Q: Which surface does this minibinder cover on its target, the crossover junction endodeoxyribonuclease RusA?

Target: MIKLELSVIPPSVNTLWVNKNKGRYKSKKGKEFEETAAYELKKQYKGEPTKQRLKVEIWLYFKTKTKRDIDNYNKAILDSLKGIVIEDDELIDDLTVHKIKGYGKDKVYIEILERGN

Starting binder: SLERELQRKLDRLYDRRRAIIRRYRRENGLSPEEAEEAADRALDAIAEGDSPSMRELRRELRAVMREFDRLDEEYRRRLQ

The predicted pose of the binder on its target:
């Protein structure tokens, strides 16, 4: 069981990307999240990204009780794992996400279960 | 349900956090925004020369955050 924690929550999917120069690029907020997440994940996970089939469980802890759509944050979190903890998002067969509001601070907790050899 | 039990406990801690910050706001004549900034500083900084009211705010908020962390750990264990 791989257990990881992030001190930041990604921007909503609606602010993660911008259109620029005949393509889509991450926004400033998206790049800031990616950099912070990469730094924190590299401190917590050593070795090569796993190539096994995966079950992933994500807990989103929000500082406030503001209404938020739970599915707006998953893509950025999974992208942050790619190339550091997991080889590819395609390996994920099961994804569970929990939303915890009014936690008093922002946090993401992640559990990854490898399924096999 | 276990999830309802957890949410009720989180709600009580969140209300306690709000009460601590509201008292600090009143005591220091702050706007709601200024009081939230002070709460963030209280949790993120150890500063020499902090006022007595800021030191008390820090102590009280840290106690609440420890309870948030304990509840979260208990919840995750009980769901596995």
């Amino acid at each position: 069981m791989i257990k990881l924690e992030l001190s930041v929550i990604p921007p909503s999917v609606n602010t993660l990307w911008v259109n620029k120069n005949k393509g889509r690029y991450k926004s400033k907020k998206g790049k800031e999240f990616e950099e912070t997440a990469a730094y924190e994940l590299k401190k917590q996970y050593k070795g090569e990204p796993t190539k096994q089939r995966l079950k992933v469980e994500i807990w989103l802890y929000f500082k406030t009780k503001t209404k938020r759509d739970i599915d707006n944050y998953n893509k950025a979190i999974l992208d942050s794992l790619k190339g550091i903890v997991i080889e590819d998002d395609e390996l994920i067969d099961d994804l569970t996400v929990h939303k915890i509001k009014g936690y008093g601070k922002d946090k993401v907790y992640i559990e990854i279960l490898e399924r096999g050899n | 349900s276990l999830e309802r039990e957890l949410q009720r406990k989180l709600d009580r801690l969140y209300d306690r956090r709000r009460a601590i910050i509201r008292r600090y706001r009143r005591e220091n004549g702050l706007s709601p925004e200024e009081a939230e900034e002070a709460a963030d500083r209280a949790l993120d900084a150890i500063a020499e020369g902090d006022s007595p009211s800021m030191r008390e705010l820090r102590r009280e908020l840290r106690a609440v955050m420890r309870e948030f962390d304990r509840l979260d750990e208990e919840y995750r264990r009980r769901l596995q």

A: It covers strands bearing aromatic side chains and neighbouring lysine-rich loops. All structures and binding effects here are computed, not measured.

Binder Asp11 pairs with target Lys65, and binder Glu36 and Asp40 with target Lys63, while binder Tyr14 lies against the loops. On the binder's third helix, Met65, Phe68 and Asp69 meet the target loop from Gly102 to Lys105, and Asp72 and Arg76 reach the strands.

Q: Is predicted binding preserved, improved, or reduced following R17E/R18D/F68I?

A: Reduced, with no reliable bound arrangement. Originally, binder Phe68 rests against target Gly102 and Tyr103, binder Arg17 sits near target Lys63, and binder Arg18 has no lasting contact. The mutations' effects cannot be separated, and the starting design remains the current lead.

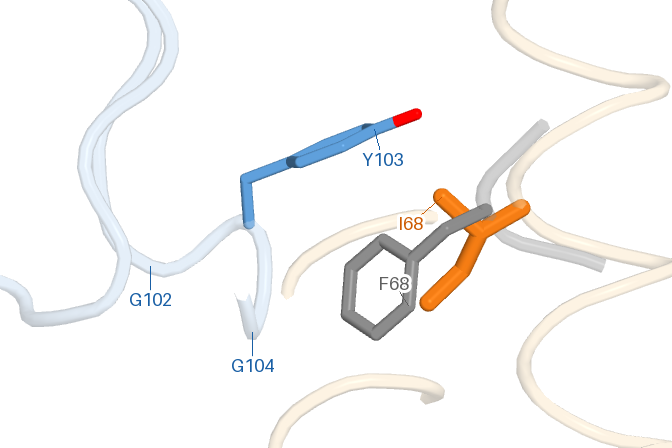
F68I overlaid on the earlier pose, with the old side chain gray, the new one orange, and target Gly102, Tyr103 and Gly104 blue. Only one of the repeated predictions is pictured each time, with dashes for its possible hydrogen bonds; the description keeps to bonds found in a majority of the models.

Q: Should Y14F/E36M/D69N bind less or more avidly than the current lead?

A: Less avidly, and its predicted placement is uncertain. The binder loses Tyr14's hydroxyl and the charges that pair with target Lys63 and Lys105, any of which might matter.

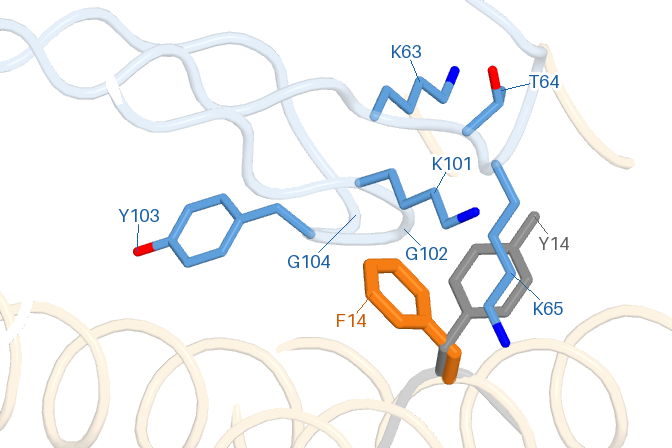
Y14F overlaid on the earlier pose, near target Thr64, Lys65 and Gly102.

Q: Tell me if L6Y compromises binding.

A: It doesn't; predicted binding strengthens greatly. Leu6, on the binder's first helix, has no stable partner, whereas tyrosine reaches target Ile100, probably covering that hydrophobic strand residue with its ring. Binder Arg17 and Asp72 also gain contact with target Gly104 and Tyr103, respectively, though binder Gln80 loses its hydrogen bond to target Glu111. This becomes the current lead.

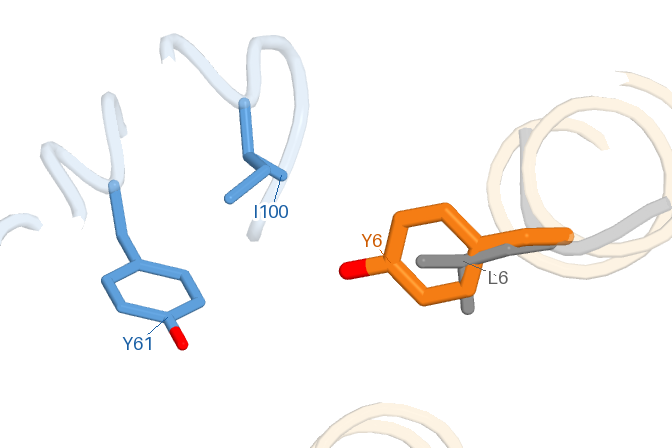
L6Y with target Tyr61 and Ile100.

Q: Is modelled binding lower or higher after D69L?

A: Neither; essentially the same, so aspartate stays. Its hydrogen bond to target Tyr103 gives way to glancing leucine contacts with target Tyr103 and Lys107. Binder Asp72 picks up a hydrogen bond to that tyrosine, which may compensate.

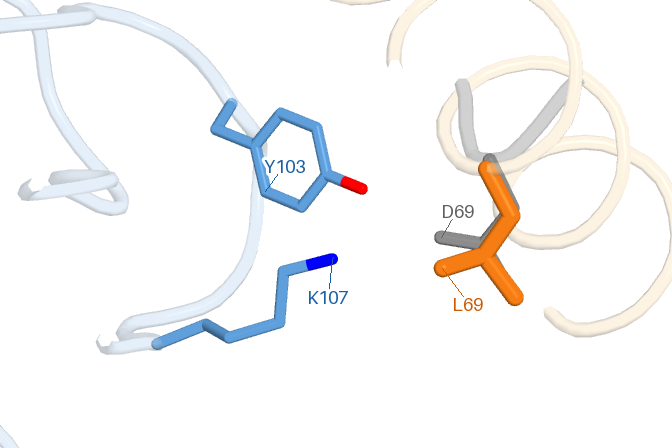
D69L with target Tyr103 and Lys107.

Q: Does Y14Q/D40W/R76V preserve, improve, or reduce predicted binding?

A: It reduces it sharply, leaving no dependable pose. The binder gives up Tyr14's ring against target Lys65 and Gly102, Asp40's salt bridge to target Lys63, and Arg76's contacts with target Trp59, Tyr61 and Tyr109. Each loss could contribute.

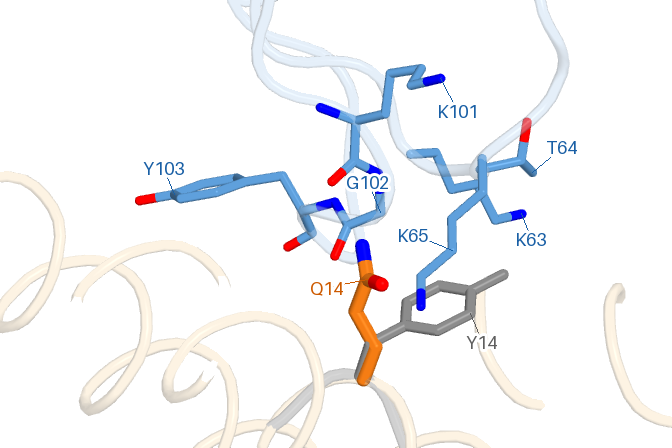
Y14Q overlaid on the earlier pose, near target Lys65 and Gly102.

Q: Would M65G bind less or more avidly than the current lead?

A: About equally, by prediction. Binder Met65 lies against target Gly104 and Lys105, and glycine keeps neither contact, suggesting that this packing adds little. The current lead is unchanged.

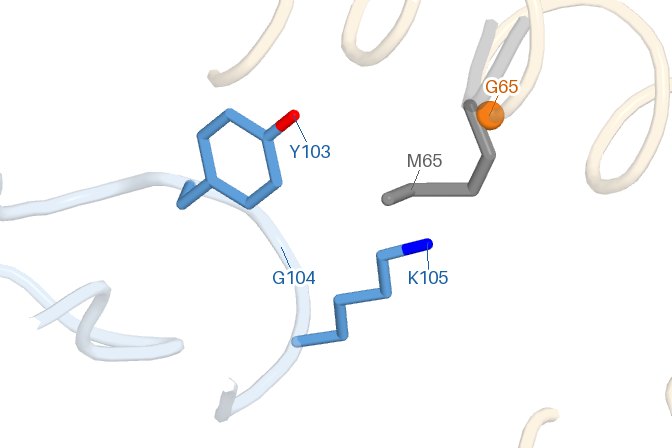
M65G with target Tyr103, Gly104 and Lys105.

Q: Tell me if D11W/Y14I/D72P compromises binding.

A: Yes, predicted binding suffers badly, and no clear complex emerges. Binder Asp11 and Asp72 can no longer pair with target Lys65 and Lys107, and the binder's Tyr14 ring is gone. Proline may also distort the third helix.

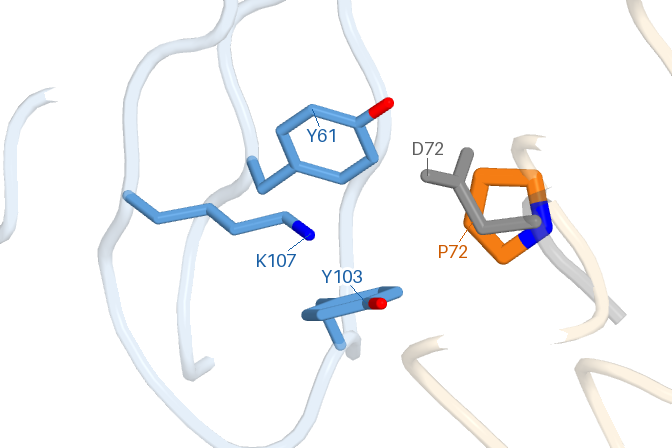
D72P overlaid on the earlier pose, near target Tyr61, Tyr103 and Lys107.

Q: Is expected binding lower or higher after E73R?

A: Essentially the same. Neither side chain at this third-helix position engages the target steadily, which probably explains why reversing the charge is tolerated. The mutation is not kept.

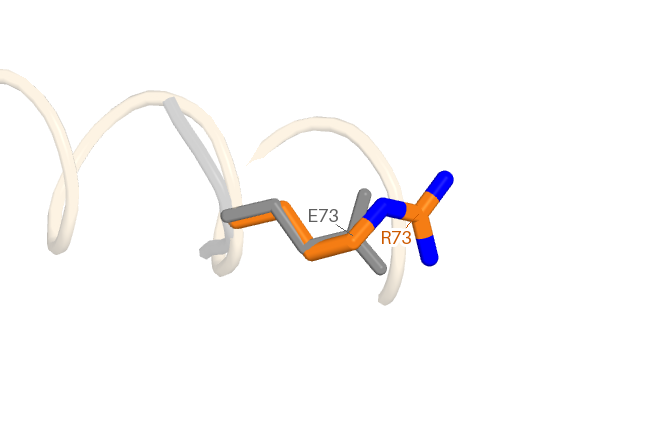
E73R, with no target residue close enough to draw.

Q: Is computed binding preserved, improved, or reduced following R17E alone?

A: Reduced. Binder Arg17 sits near the positive target Lys63, so glutamate might seem a better match. However, arginine also rests against target Gly104, which glutamate only grazes. That packing may outweigh the repulsion.

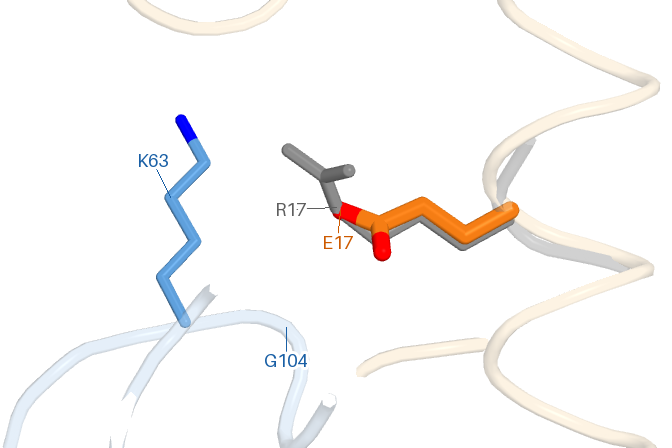
R17E with target Lys63 and Gly104.

Q: Should Y6L/Y14E/D72Y bind less or more avidly than the current lead?

A: Far less avidly, with no trustworthy placement predicted. It removes the binder rings that meet target Ile100, Lys65 and Gly102, and puts a bulky residue where binder Asp72 meets target Tyr61. Undoing L6Y plausibly accounts for some of the drop.

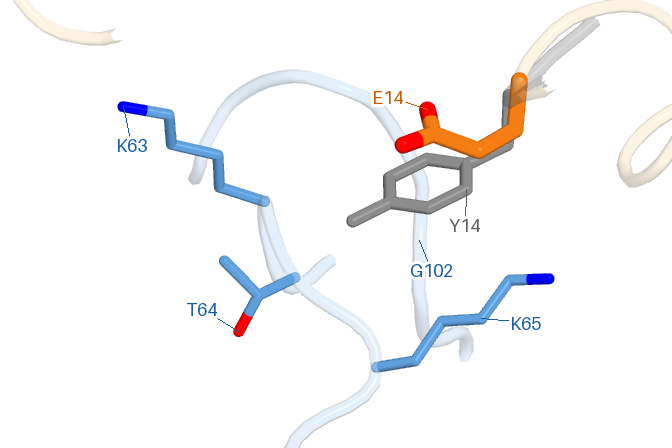
Y14E overlaid on the earlier pose, near target Lys65 and Gly102.

Q: Does R17Q/F68I/D72A compromise binding?

A: Yes, predicted binding falls steeply, and the pose is unresolved. In the current lead, binder Arg17 touches target Gly104, binder Phe68 touches target Tyr103, and binder Asp72 bonds to target Tyr61 and Lys107. This variant alone cannot show which change matters.

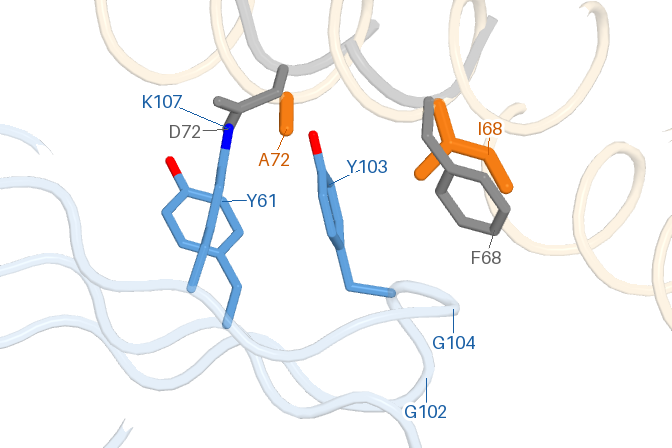
D72A and F68I overlaid on the earlier pose, near target Tyr61, Tyr103 and Lys107.

Q: Is modelled binding lower or higher after D11Y/Y14D/M65D?

A: Much lower, without a convincing bound structure. Binder Asp11's charge and Tyr14's ring both disappear from beside target Lys65. Binder position 65 tolerates glycine, but that need not extend to aspartate, so all three mutations remain suspects.

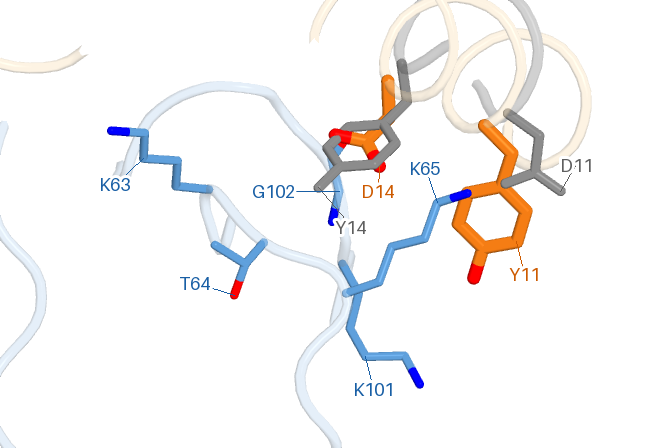
Y14D and D11Y with target Thr64, Lys65 and Gly102.

Q: Does D72A alone preserve, improve, or reduce predicted binding?

A: It improves it, giving a new current lead. Alanine sacrifices the hydrogen bond to target Tyr61 and salt bridge to target Lys107, but still nestles against target Tyr61 and Tyr103. Binder Tyr75 and Leu79 also gain contact with target Trp59. A methyl group may suit these aromatic surroundings better than a charge that must shed water, and alanine favors helices.

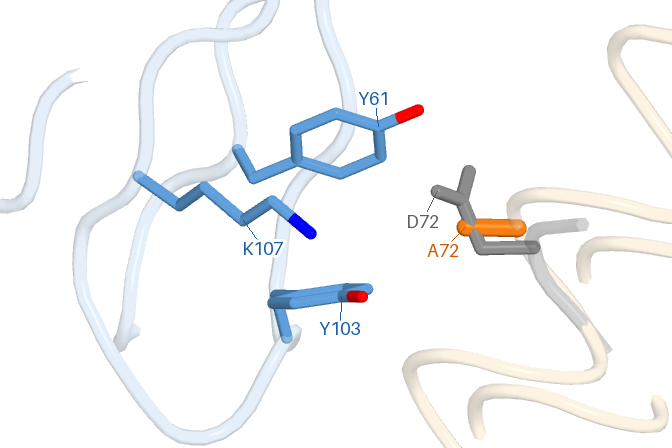
D72A with target Tyr61, Tyr103 and Lys107.

Q: Would E36K bind less or more avidly than the current lead?

A: Less avidly, by prediction. Glu36, on the binder's second helix, forms a salt bridge with target Lys63; lysine loses it and may be repelled. The binder's Tyr75 and Leu79 contacts with target Trp59 also vanish. Glutamate stays.

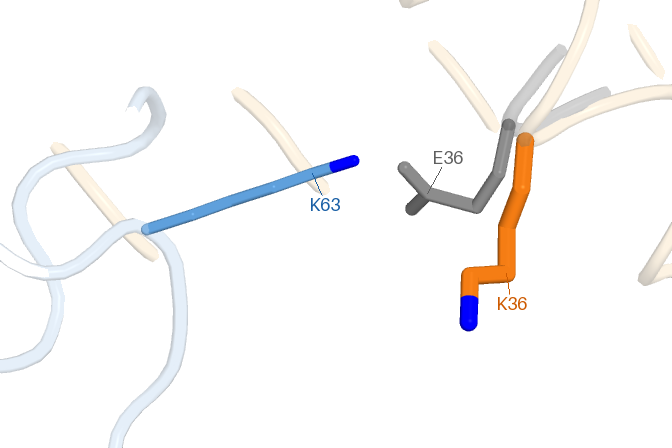
E36K with target Lys63.

Q: Tell me if Y6F/M65Q/F68M compromises binding.

A: It doesn't; predicted binding strengthens, and all three mutations enter the current lead. Binder Phe6 still covers target Ile100. Binder Gln65 keeps contact with target Lys105 and adds a hydrogen bond to the backbone of target Tyr103. Binder Met68 stays against that tyrosine, although binder positions 68 and 69 lose backbone hydrogen bonds with it. Glutamine's new bond may help, but its effect is not isolated.

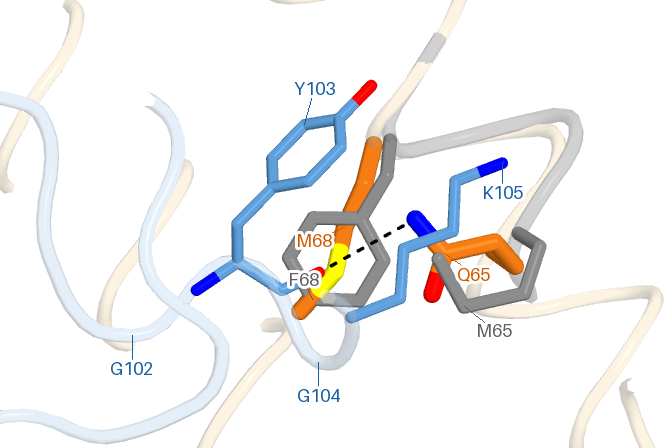
M65Q and F68M with target Gly102, Tyr103, Gly104 and Lys105.

Q: Is expected binding lower or higher after F6Y?

A: Neither, so phenylalanine stays. Both rings meet target Ile100, and an added contact between binder Leu10 and target Tyr103 brings no clear benefit. The hydroxyl seems dispensable, suggesting that the preceding gain comes from M65Q, F68M or both.

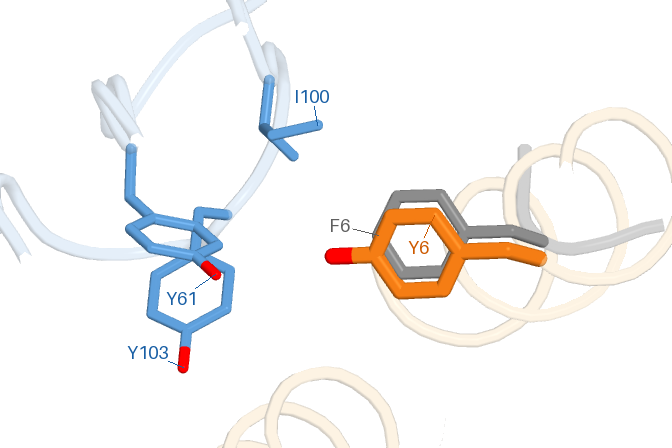
F6Y with target Tyr61, Ile100 and Tyr103.

Q: Is predicted binding preserved, improved, or reduced following R17Y/M68A/L79A?

A: Greatly reduced. Binder Tyr17 and Ala68 still touch target Gly104 and Tyr103, respectively, but binder Leu79's faint contacts with target Trp59 and His98 disappear, as does binder Glu36's salt bridge to target Lys63. That lost pairing and the smaller alanines may contribute, though the contacts single out no mutation.

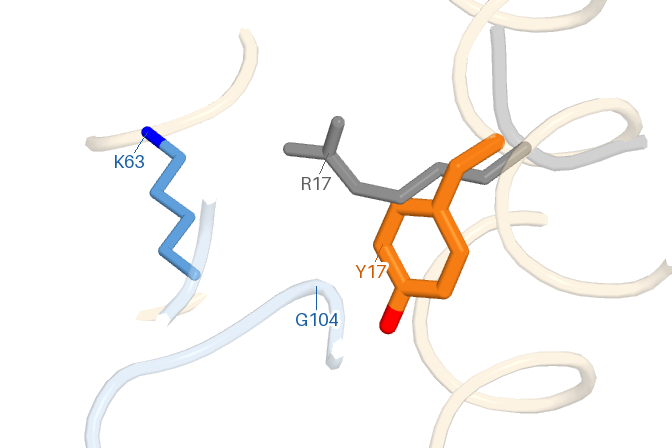
R17Y with target Lys63 and Gly104.

Q: Which design ranks best overall?

A: The one carrying L6F/M65Q/F68M/D72A, predicted to bind far better than the start, with a confidently modelled interface.

Its sequence: SLEREFQRKLDRLYDRRRAIIRRYRRENGLSPEEAEEAADRALDAIAEGDSPSMRELRRELRAVQREMDRLAEEYRRRLQ

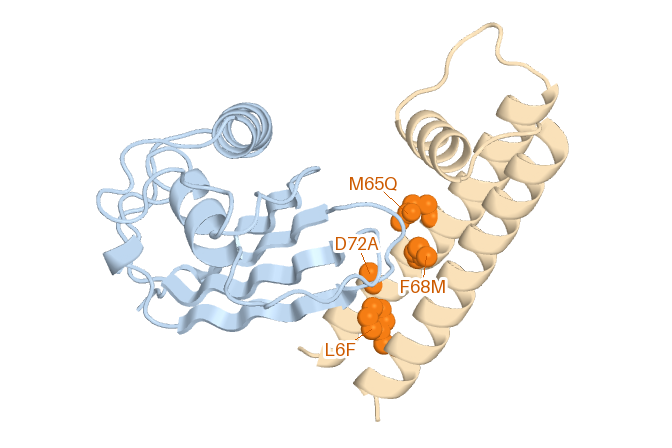
The whole final complex, with the target pale blue, the binder pale orange, and side chains that differ from the start as orange spheres.

Q: What does this target want from a binder?

A: The predictions favor an aromatic ring, phenylalanine or tyrosine, at binder position 6 against target Ile100, and small, nonpolar alanine at binder position 72 against target Tyr61 and Tyr103. They favor binder Gln65 and Met68 together along the target's Tyr103 loop, acidic binder Glu36 facing target Lys63, and long binder Arg17 reaching target Gly104.

They also support keeping binder Asp11 and Asp40 opposite the target lysines, binder Tyr14 against the loops, and binder Arg76 across the aromatic strands, although that evidence comes only from combined mutations. Binder positions 69 and 73 each tolerate the single substitution tried.

Avoid reversing the charge at binder position 17 or 36, or stripping several packing residues at once. Judge each charge together with its surroundings: here, predicted binding can improve when a salt bridge is removed and worsen when an apparent repulsion is relieved.